Fitting a nanobody to a TfoX domain

A binder for this TfoX N-terminal domain-containing protein has to reconcile two kinds of chemistry. The site offers greasy methionines and aromatic rings that favor burial, but beside them lie basic side chains and backbone groups that need polar partners once water is pushed away.

The target sequence is: MPNYHSLKNKVAEIPKVTTKPMFGYQCYSISGKFFVGFSNKNDWQVIIRLPKEEQQIAIKTNGIKPFSHGAKMGWIEVNSTLVTNNSALKWVKKGHEYAKSLAKQ

The starting nanobody is: QVQLQESGGGLVQAGDSLRLSCTTSGSTFSILTMGWFRQAPGEEREFGASISDTSATSYADSVKGRFTISRDNAKNTVYLQMNSLKAEDTAVYYCAALKFYRSRGYNDTMYWGQGTQVTVSS

Modelled complex:
């Protein structure tokens, strides 16, 4: 199963997530904080919201770069064709935990 | 809250140009992603263009090459330059702002202006 579709399915199964279209992405949030988005224009681009420190680590990986429409807020763009399933899911899980931590503060 | 005020709409003829403006208040403009959407009668609101906090732009295919989005952070204003207007561009144009919140109790939110009518006659 391609990383993009596999990731989208796994995210949709997370308890209590909601989804909304946002500027050309289908985005998912937990407790009112967006953490992951899937492009409506292609089937490979995944965007993930991270703490700035984690963003700086993630972008050292081939296939991951700062997302142009949210880089200052910790967003990364993952080319799901250039990373392993485990790598992509790791960053999604970190984004999910970050969003949860923002809601609990 | 973020408040958005559009201006510059009106009645024009096909082939004309028009520039829309949207002024923001109630938040730091330079960190917002800004955009323009439009809604023709009987249709759903559709994405037109966006500009990020770093001035990266994106366009819907239907307007690419004819419309240009830009921002002036000193004036807290986003613009939509619309060239070579067609009858099918007739719509209410909405300014939008996306704000991500770090604070507990606030949801990440897309804010909307009231809209400005653009009517393109043949």
């Amino acid at each position: 199963m391609p990383n993009y579709h596999s990731l989208k399915n796994k995210v949709a199964e997370i308890p209590k997530v909601t989804t909304k279209p946002m500027f050309g992405y289908q985005c998912y949030s937990i407790s009112g904080k967006f953490f992951v988005g899937f492009s409506n224009k292609n089937d490979w681009q995944v965007i993930i919201r991270l703490p700035k420190e984690e963003q700086q680590i993630a972008i050292k990986t081939n296939g991951i770069k700062p997302f142009s429409h949210g880089a200052k807020m910790g967003w990364i763009e993952v080319n799901s064709t250039l990373v392993t399933n485990n790598s992509a899911l790791k960053w999604v899980k970190k984004g999910h935990e970050y969003a949860k931590s923002l809601a609990k503060q | 809250q973020v408040q958005l005020q559009e201006s510059g709409g009106g009645l024009v003829q096909a082939g004309d140009s028009l520039r829309l403006s949207c002024t923001t208040s109630g938040s730091t403009f330079s960190i917002l992603t800004m955009g323009w959407f439009r809604q023709a009668p009987g249709e759903e609101r559709e994405f037109g263009a966006s500009i990020s906090d770093t001035s990266a732009t994106s366009y819907a295919d239907s307007v690419k090459g004819r419309f240009t989005i830009s921002r002036d952070n000193a004036k807290n204003t986003v613009y939509l330059q619309m060239n070579s207007l067609k009858a099918e561009d007739t719509a209410v144009y909405y300014c939008a702002a996306l704000k991500f919140y770090r604070s507990r109790g606030y949801n990440d939110t897309m804010y909307w202006g009231q809209g400005t009518q653009v009517t393109v006659s043949s």

All structures and binding effects here are computed rather than measured, so they may be mistaken. Numbering is sequential along each chain, with no antibody scheme.

At the start, the target's Phe23 sits among binder residues Thr33, Phe37, Phe47, Ser50, Leu98 and Met110. Of the binder's three variable loops, CDR1 supplies Thr33, CDR2 meets the target loop around Ser68 and His69, and CDR3 hydrogen-bonds to target Gly32, Lys33, Phe34 and Arg49. Each mutant is built on the running best and compared with it.

The first mutant combines p.Ser58Ala in CDR2 with p.Phe100Gly in CDR3 and ranks far worse. Ser58 only grazes target His69, whereas Phe100 rests against target Met73 and Trp75. Losing that ring is a plausible cause, but the swaps come together and the mutant has no reliable modelled pose.

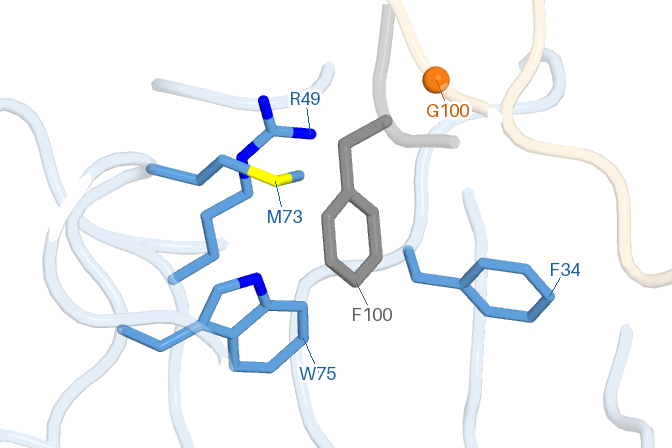
The p.Phe100Gly swap, with the old side chain in gray, the new residue in orange, and target Phe34, Arg49, Met73 and Trp75 in blue. Dashes in these pictures mark polar contacts in a single prediction; a bond that most other predictions lack is treated as absent in the text.

Pairing p.Thr33Ser in CDR1 with p.Tyr106Glu in CDR3 is predicted to strengthen binding. Ser33 keeps threonine's contact with target Phe23 and adds packing and hydrogen bonds with target His69, perhaps because shedding a methyl group lets the hydroxyl settle closer. Glu106 keeps tyrosine's backbone hydrogen bond to target Lys33. Elsewhere, binder Asp53 gains a salt bridge to target Lys72, while binder Thr54 loses its bond to target Ser68. Neither swap can claim the credit alone, and both enter the running best.

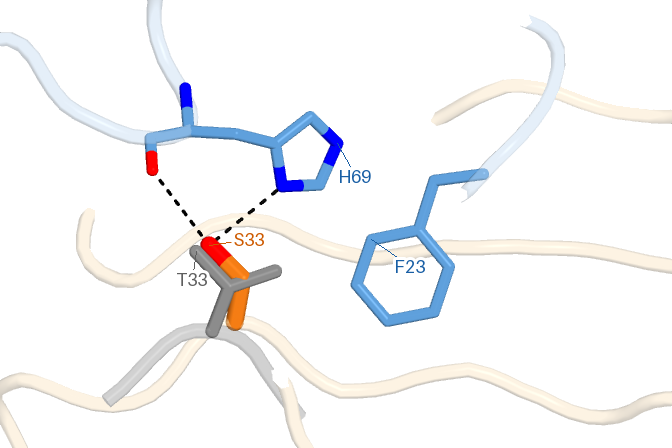
The p.Thr33Ser swap beside target Phe23 and His69.

In CDR2, p.Ser52Val ranks far worse. Valine touches target Ser68 and His69 as serine does, but binder Ser33 loses its packing and side-chain hydrogen bond with His69. A branched, nonpolar group may crowd this polar corner.

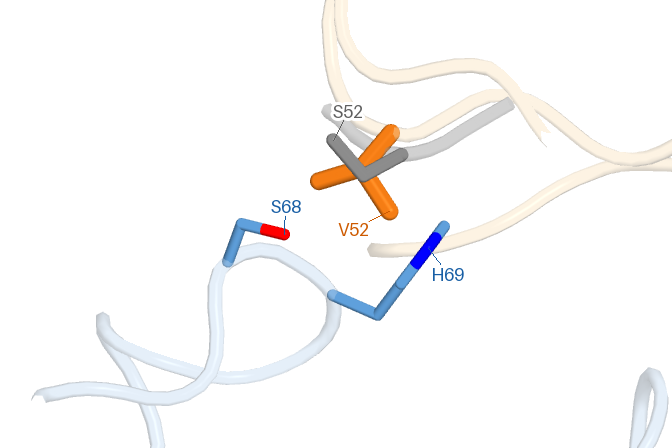
The p.Ser52Val swap with target Ser68 and His69.

The CDR3 swap p.Tyr101Ser is predicted to weaken binding. The backbone at this position still bonds to target Arg49 and now also reaches target Lys33, so the contacts do not explain the decline.

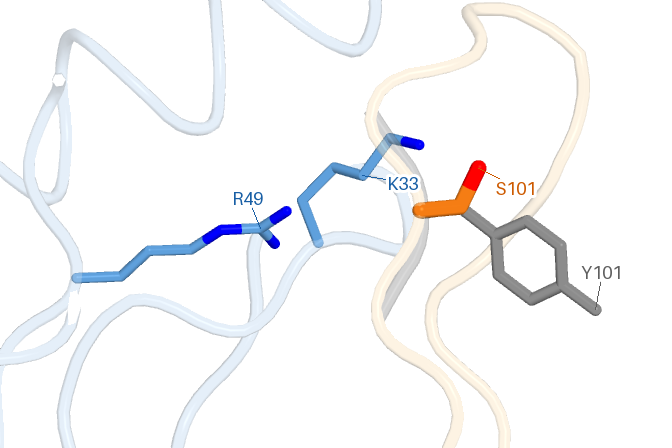
The p.Tyr101Ser swap near target Lys33 and Arg49.

A mutant carrying p.Ile51Tyr in CDR2 and p.Asp108Val in CDR3 ranks far worse, with no dependable pose. Ile51 hardly meets target His69. Asp108, however, hydrogen-bonds to the backbone of target Gly32 and Phe34, lies against Lys33 and Phe34, and forms a salt bridge with Arg49. Valine has no carboxylate for that polar work, which makes it the likelier culprit.

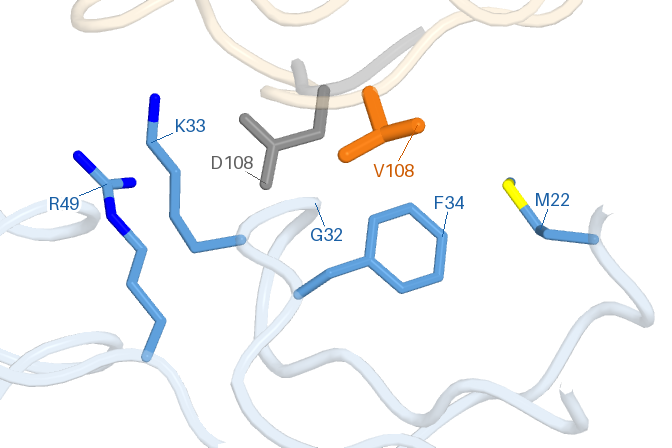
The p.Asp108Val swap among target Gly32, Lys33, Phe34 and Arg49.

Together, p.Ser33Gly and p.Ile51Pro are predicted to weaken binding greatly. Gly33 gives up serine's hydrogen bonds to target His69 and only brushes target Phe23, and binder Asp53 loses its salt bridge. Proline stays as peripheral as isoleucine. The missing hydroxyl may matter, though either swap could also distort the backbone.

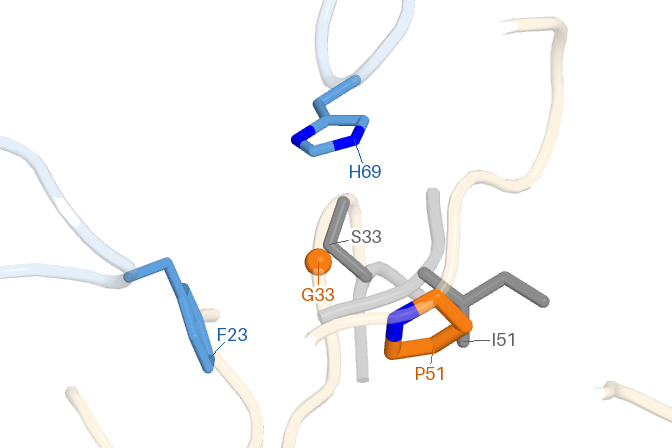
The p.Ser33Gly and p.Ile51Pro swaps with target Phe23 and His69.

With p.Ile51His in CDR2 and p.Leu98Phe in CDR3, the design ranks worse. His51 remains at the fringe of target His69, while Phe98 keeps leucine's contacts with target Met22 and Phe23 and extends to Phe34. Meanwhile, binder Ser33 loses its bond to the His69 backbone and binder Asp53 its salt bridge. The larger ring may gain its contact by nudging the rest of the interface.

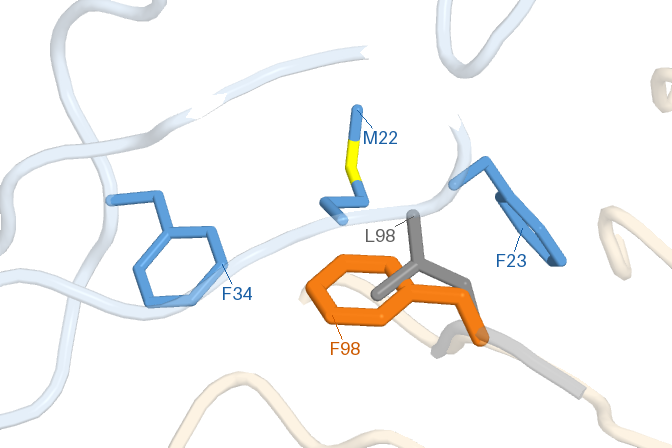
The p.Leu98Phe swap against target Met22, Phe23 and Phe34.

On its own, p.Phe100Leu ranks worse. Leucine still meets target Met73 and Trp75, but a broad aromatic face probably fits their sulfur and indole ring better. That reading also agrees with the earlier mutant carrying glycine here.

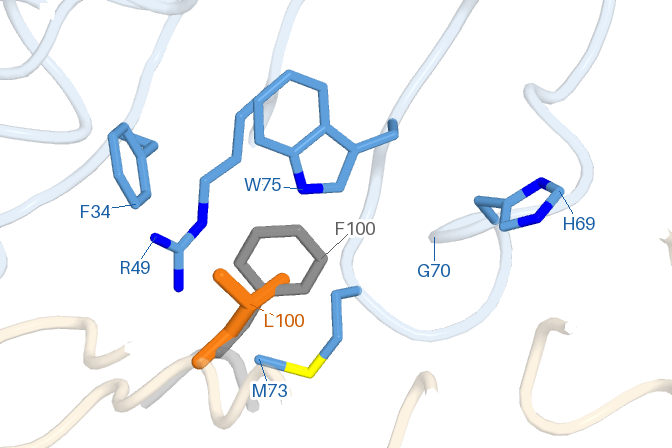
The p.Phe100Leu swap with nearby target residues, including Met73 and Trp75.

Shortening a CDR3 side chain through p.Met110Ala is predicted to weaken binding sharply. Met110 lies against target Met22 and Phe23, and the mutant cannot be placed with confidence. Alanine is probably too short to cover this hydrophobic patch.

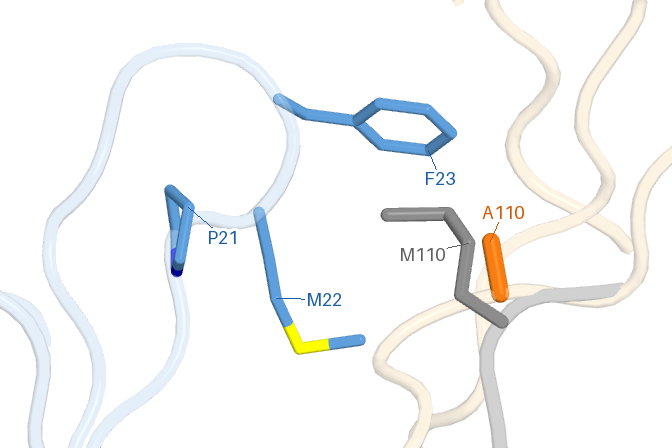
The p.Met110Ala swap laid onto the earlier design's pose, beside target Pro21, Met22 and Phe23.

The p.Asp108Glu mutant ranks far worse. Glutamate retains the salt bridge to target Arg49 and the contacts with Phe34, but loses the backbone bond to Gly32 and the packing against Lys33. Binder Ser33 and Ser52 also shed contacts with target His69 and Ser68. Charge alone seems insufficient, since one extra methylene may shift the neighboring backbone out of register.

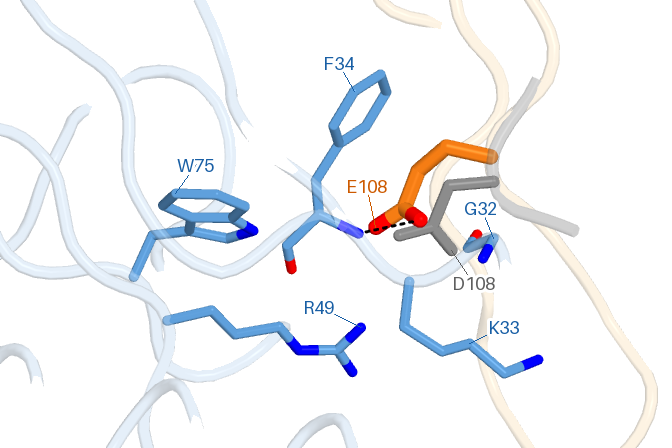
The p.Asp108Glu swap with target Gly32, Lys33, Phe34, Arg49 and Trp75.

Combining p.Gly35Thr in CDR1 with p.Tyr101His is predicted to weaken binding by a wide margin. Beforehand, Gly35 just skims target Phe23 and the Tyr101 backbone bonds to target Arg49. Threonine might crowd Phe23, but no trustworthy pose emerges and the two effects cannot be separated.

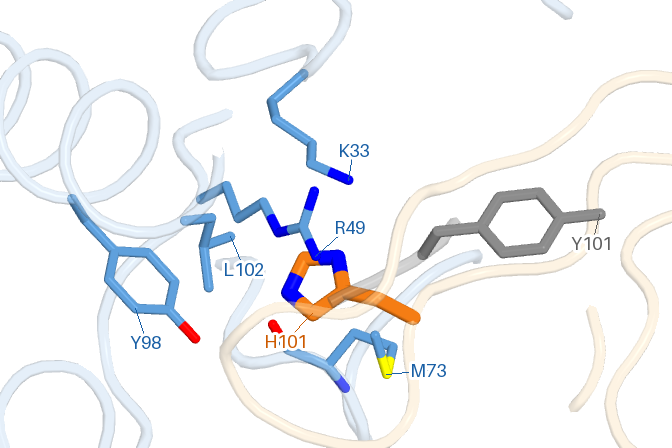
The p.Tyr101His swap overlaid on the earlier design's pose, near target Lys33, Arg49, Tyr98 and Leu102.

The pair p.Gly35Ala and p.Ser50Gly ranks worse. Ala35 makes fuller contact with target Phe23 than glycine does, but in CDR2, Gly50 forfeits serine's contact with that ring and its hydrogen bond to target His69. The added methyl may not repay those losses.

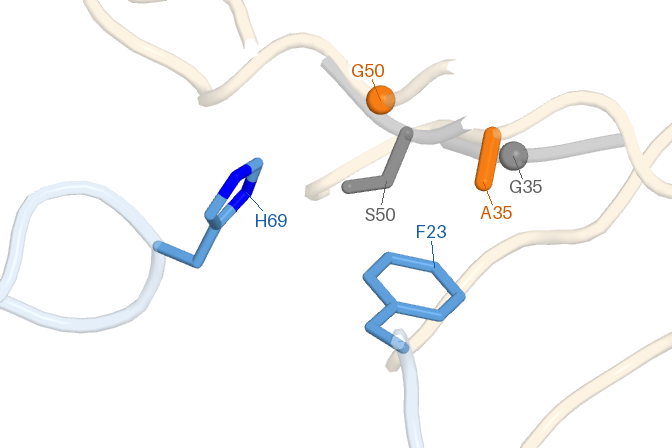
The p.Ser50Gly and p.Gly35Ala swaps around target Phe23 and His69.

When p.Leu98Met accompanies p.Asp108Ser, the mutant ranks far worse and yields no reliable pose. Methionine could in principle cover target Met22 and Phe23 as leucine does, but serine cannot replace aspartate's salt bridge to target Arg49. Suspicion therefore falls on position 108, without proof.

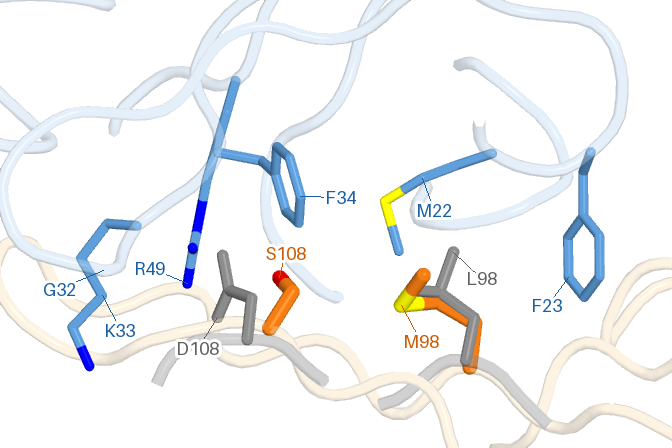
The p.Asp108Ser and p.Leu98Met swaps laid onto the earlier design's pose, with target Met22, Phe23, Phe34 and Arg49.

The swap p.Ser52Gly is predicted to strengthen binding greatly. Serine presses against target Ser68 and His69, whereas glycine scarcely touches them, and the gains appear at other positions. Binder Asp53 now lies against target Gly70 and bonds to its backbone, and binder Ile31 meets target Lys72. In exchange, Asp53 loses its salt bridge, binder Ser33 its bond to the His69 side chain, and binder Met110 its contact with target Met22. Glycine's small size and backbone freedom may let CDR2 mold to the target loop, which fits the opposite result with valine. Gly52 joins the running best.

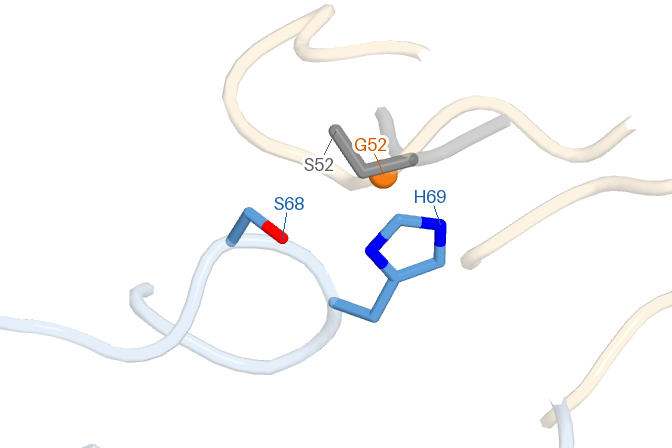
The p.Ser52Gly swap beside target Ser68 and His69.

Adding p.Ser30Lys in CDR1 and p.Leu98Arg gives a mutant that ranks far worse and has no dependable pose. Ser30 only grazes target Lys72, while Leu98 covers target Met22 and Phe23. Burying arginine's charge in that greasy patch is probably costly, and the new lysine could also repel Lys72.

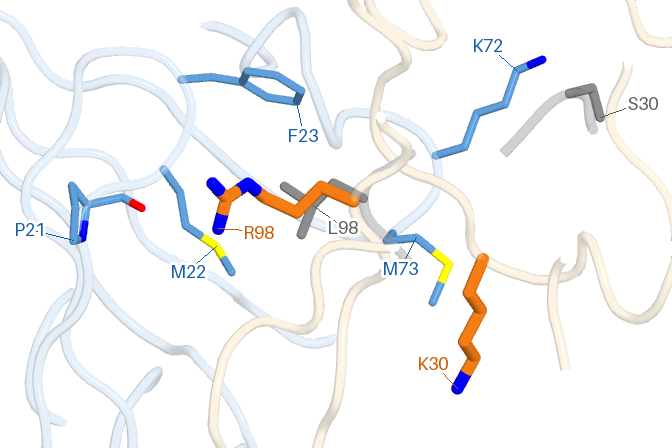
The p.Leu98Arg and p.Ser30Lys swaps overlaid on the earlier design's pose, with target Met22, Phe23 and Lys72.

With p.Tyr101Asp, the design ranks worse. The backbone bonds to target Lys33 and Arg49 survive, but binder Arg102 loses contact with target Leu102, and binder Arg104 loses its contact with target Ala103 and its bond to Gln105. Since serine also falls short here, tyrosine's ring may help shape this stretch of CDR3.

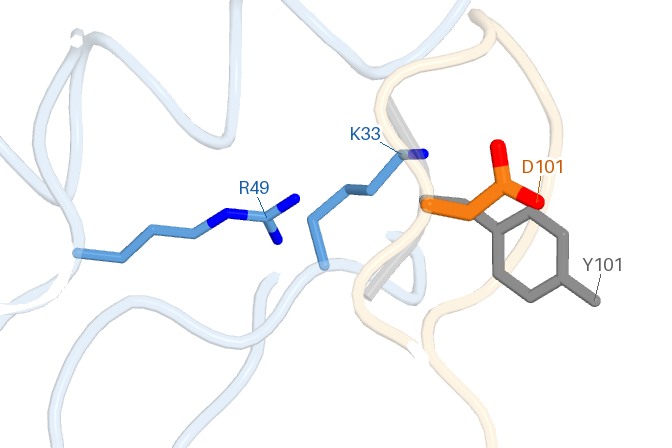
The p.Tyr101Asp swap near target Lys33 and Arg49.

Making p.Gly52Val alongside p.Arg102Ser in CDR3 is predicted to weaken binding severely. Val52 presses on target His69, which loses packing from binder Ser33 and a hydrogen bond from binder Ser50. Ser102 gives up arginine's packing against target Met73 and Leu102. New contacts elsewhere, such as binder Ala96 with target Phe23, apparently do not compensate. The result echoes the earlier valine at position 52, though both swaps may contribute.

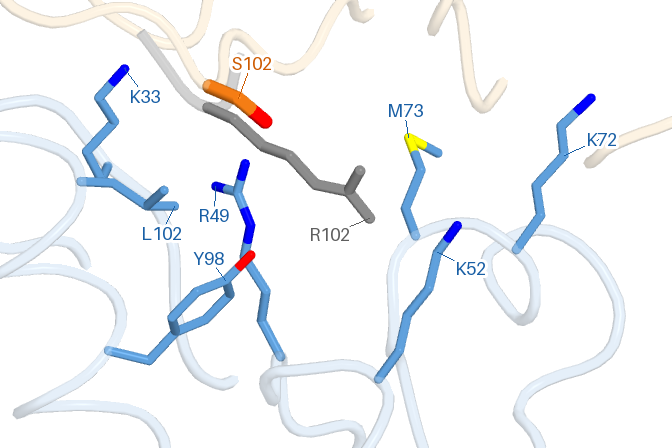
The p.Arg102Ser swap among target Lys33, Arg49, Met73 and Leu102.

In CDR2, p.Asp53Trp ranks far worse. Aspartate nestles against target Gly70, Ala71 and Lys72 and hydrogen-bonds to their backbone, while its own backbone pairs with target Ser68. Tryptophan keeps only contact with Lys72. Despite some gains elsewhere, including binder Met110 returning to target Met22, a bulky indole seems unable to replace a small carboxylate in this loop.

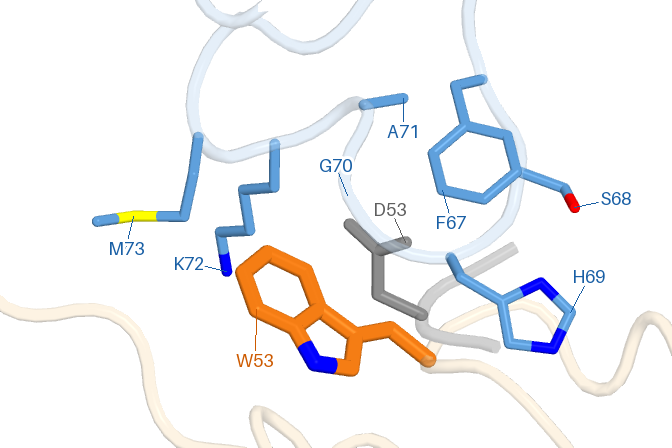
The p.Asp53Trp swap along the target loop from Phe67 to Met73.

The overall best design carries p.Thr33Ser, p.Ser52Gly and p.Tyr106Glu. It ranks far better than the start, and its interface is predicted with confidence.

Its sequence is: QVQLQESGGGLVQAGDSLRLSCTTSGSTFSILSMGWFRQAPGEEREFGASIGDTSATSYADSVKGRFTISRDNAKNTVYLQMNSLKAEDTAVYYCAALKFYRSRGENDTMYWGQGTQVTVSS

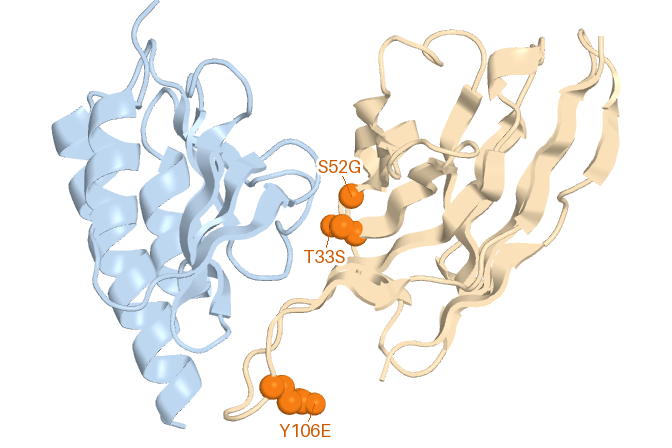
The whole final complex, with the target in pale blue, the binder in pale orange and the side chains that differ from the start as orange spheres.

Against this target, the predictions favor a snug, uncharged enclosure for its Phe23, built from binder Leu98, Met110 and the framework's Phe37 and Phe47, with small hydroxyl side chains at 33 and 50 reaching target His69. They also favor an aromatic ring at binder position 100, against target Met73 and Trp75, and tyrosine at 101. The polar anchors are the binder's aspartates: Asp53 for the backbone of the target's Gly70 loop, and Asp108 for target Phe34 and Arg49. Glycine is preferred at binder position 52, while Ser33 and Glu106 show their predicted benefit only as a pair.

The predictions disfavor branching at binder position 52, bulk at 53, smaller side chains at 100, 101 or 110, and even a slightly longer acid at 108. Charge at 98 also looks risky, although that evidence comes from a double swap. Overall, they favor keeping the hydrophobic patches covered while leaving short polar side chains room to reach the target's backbone.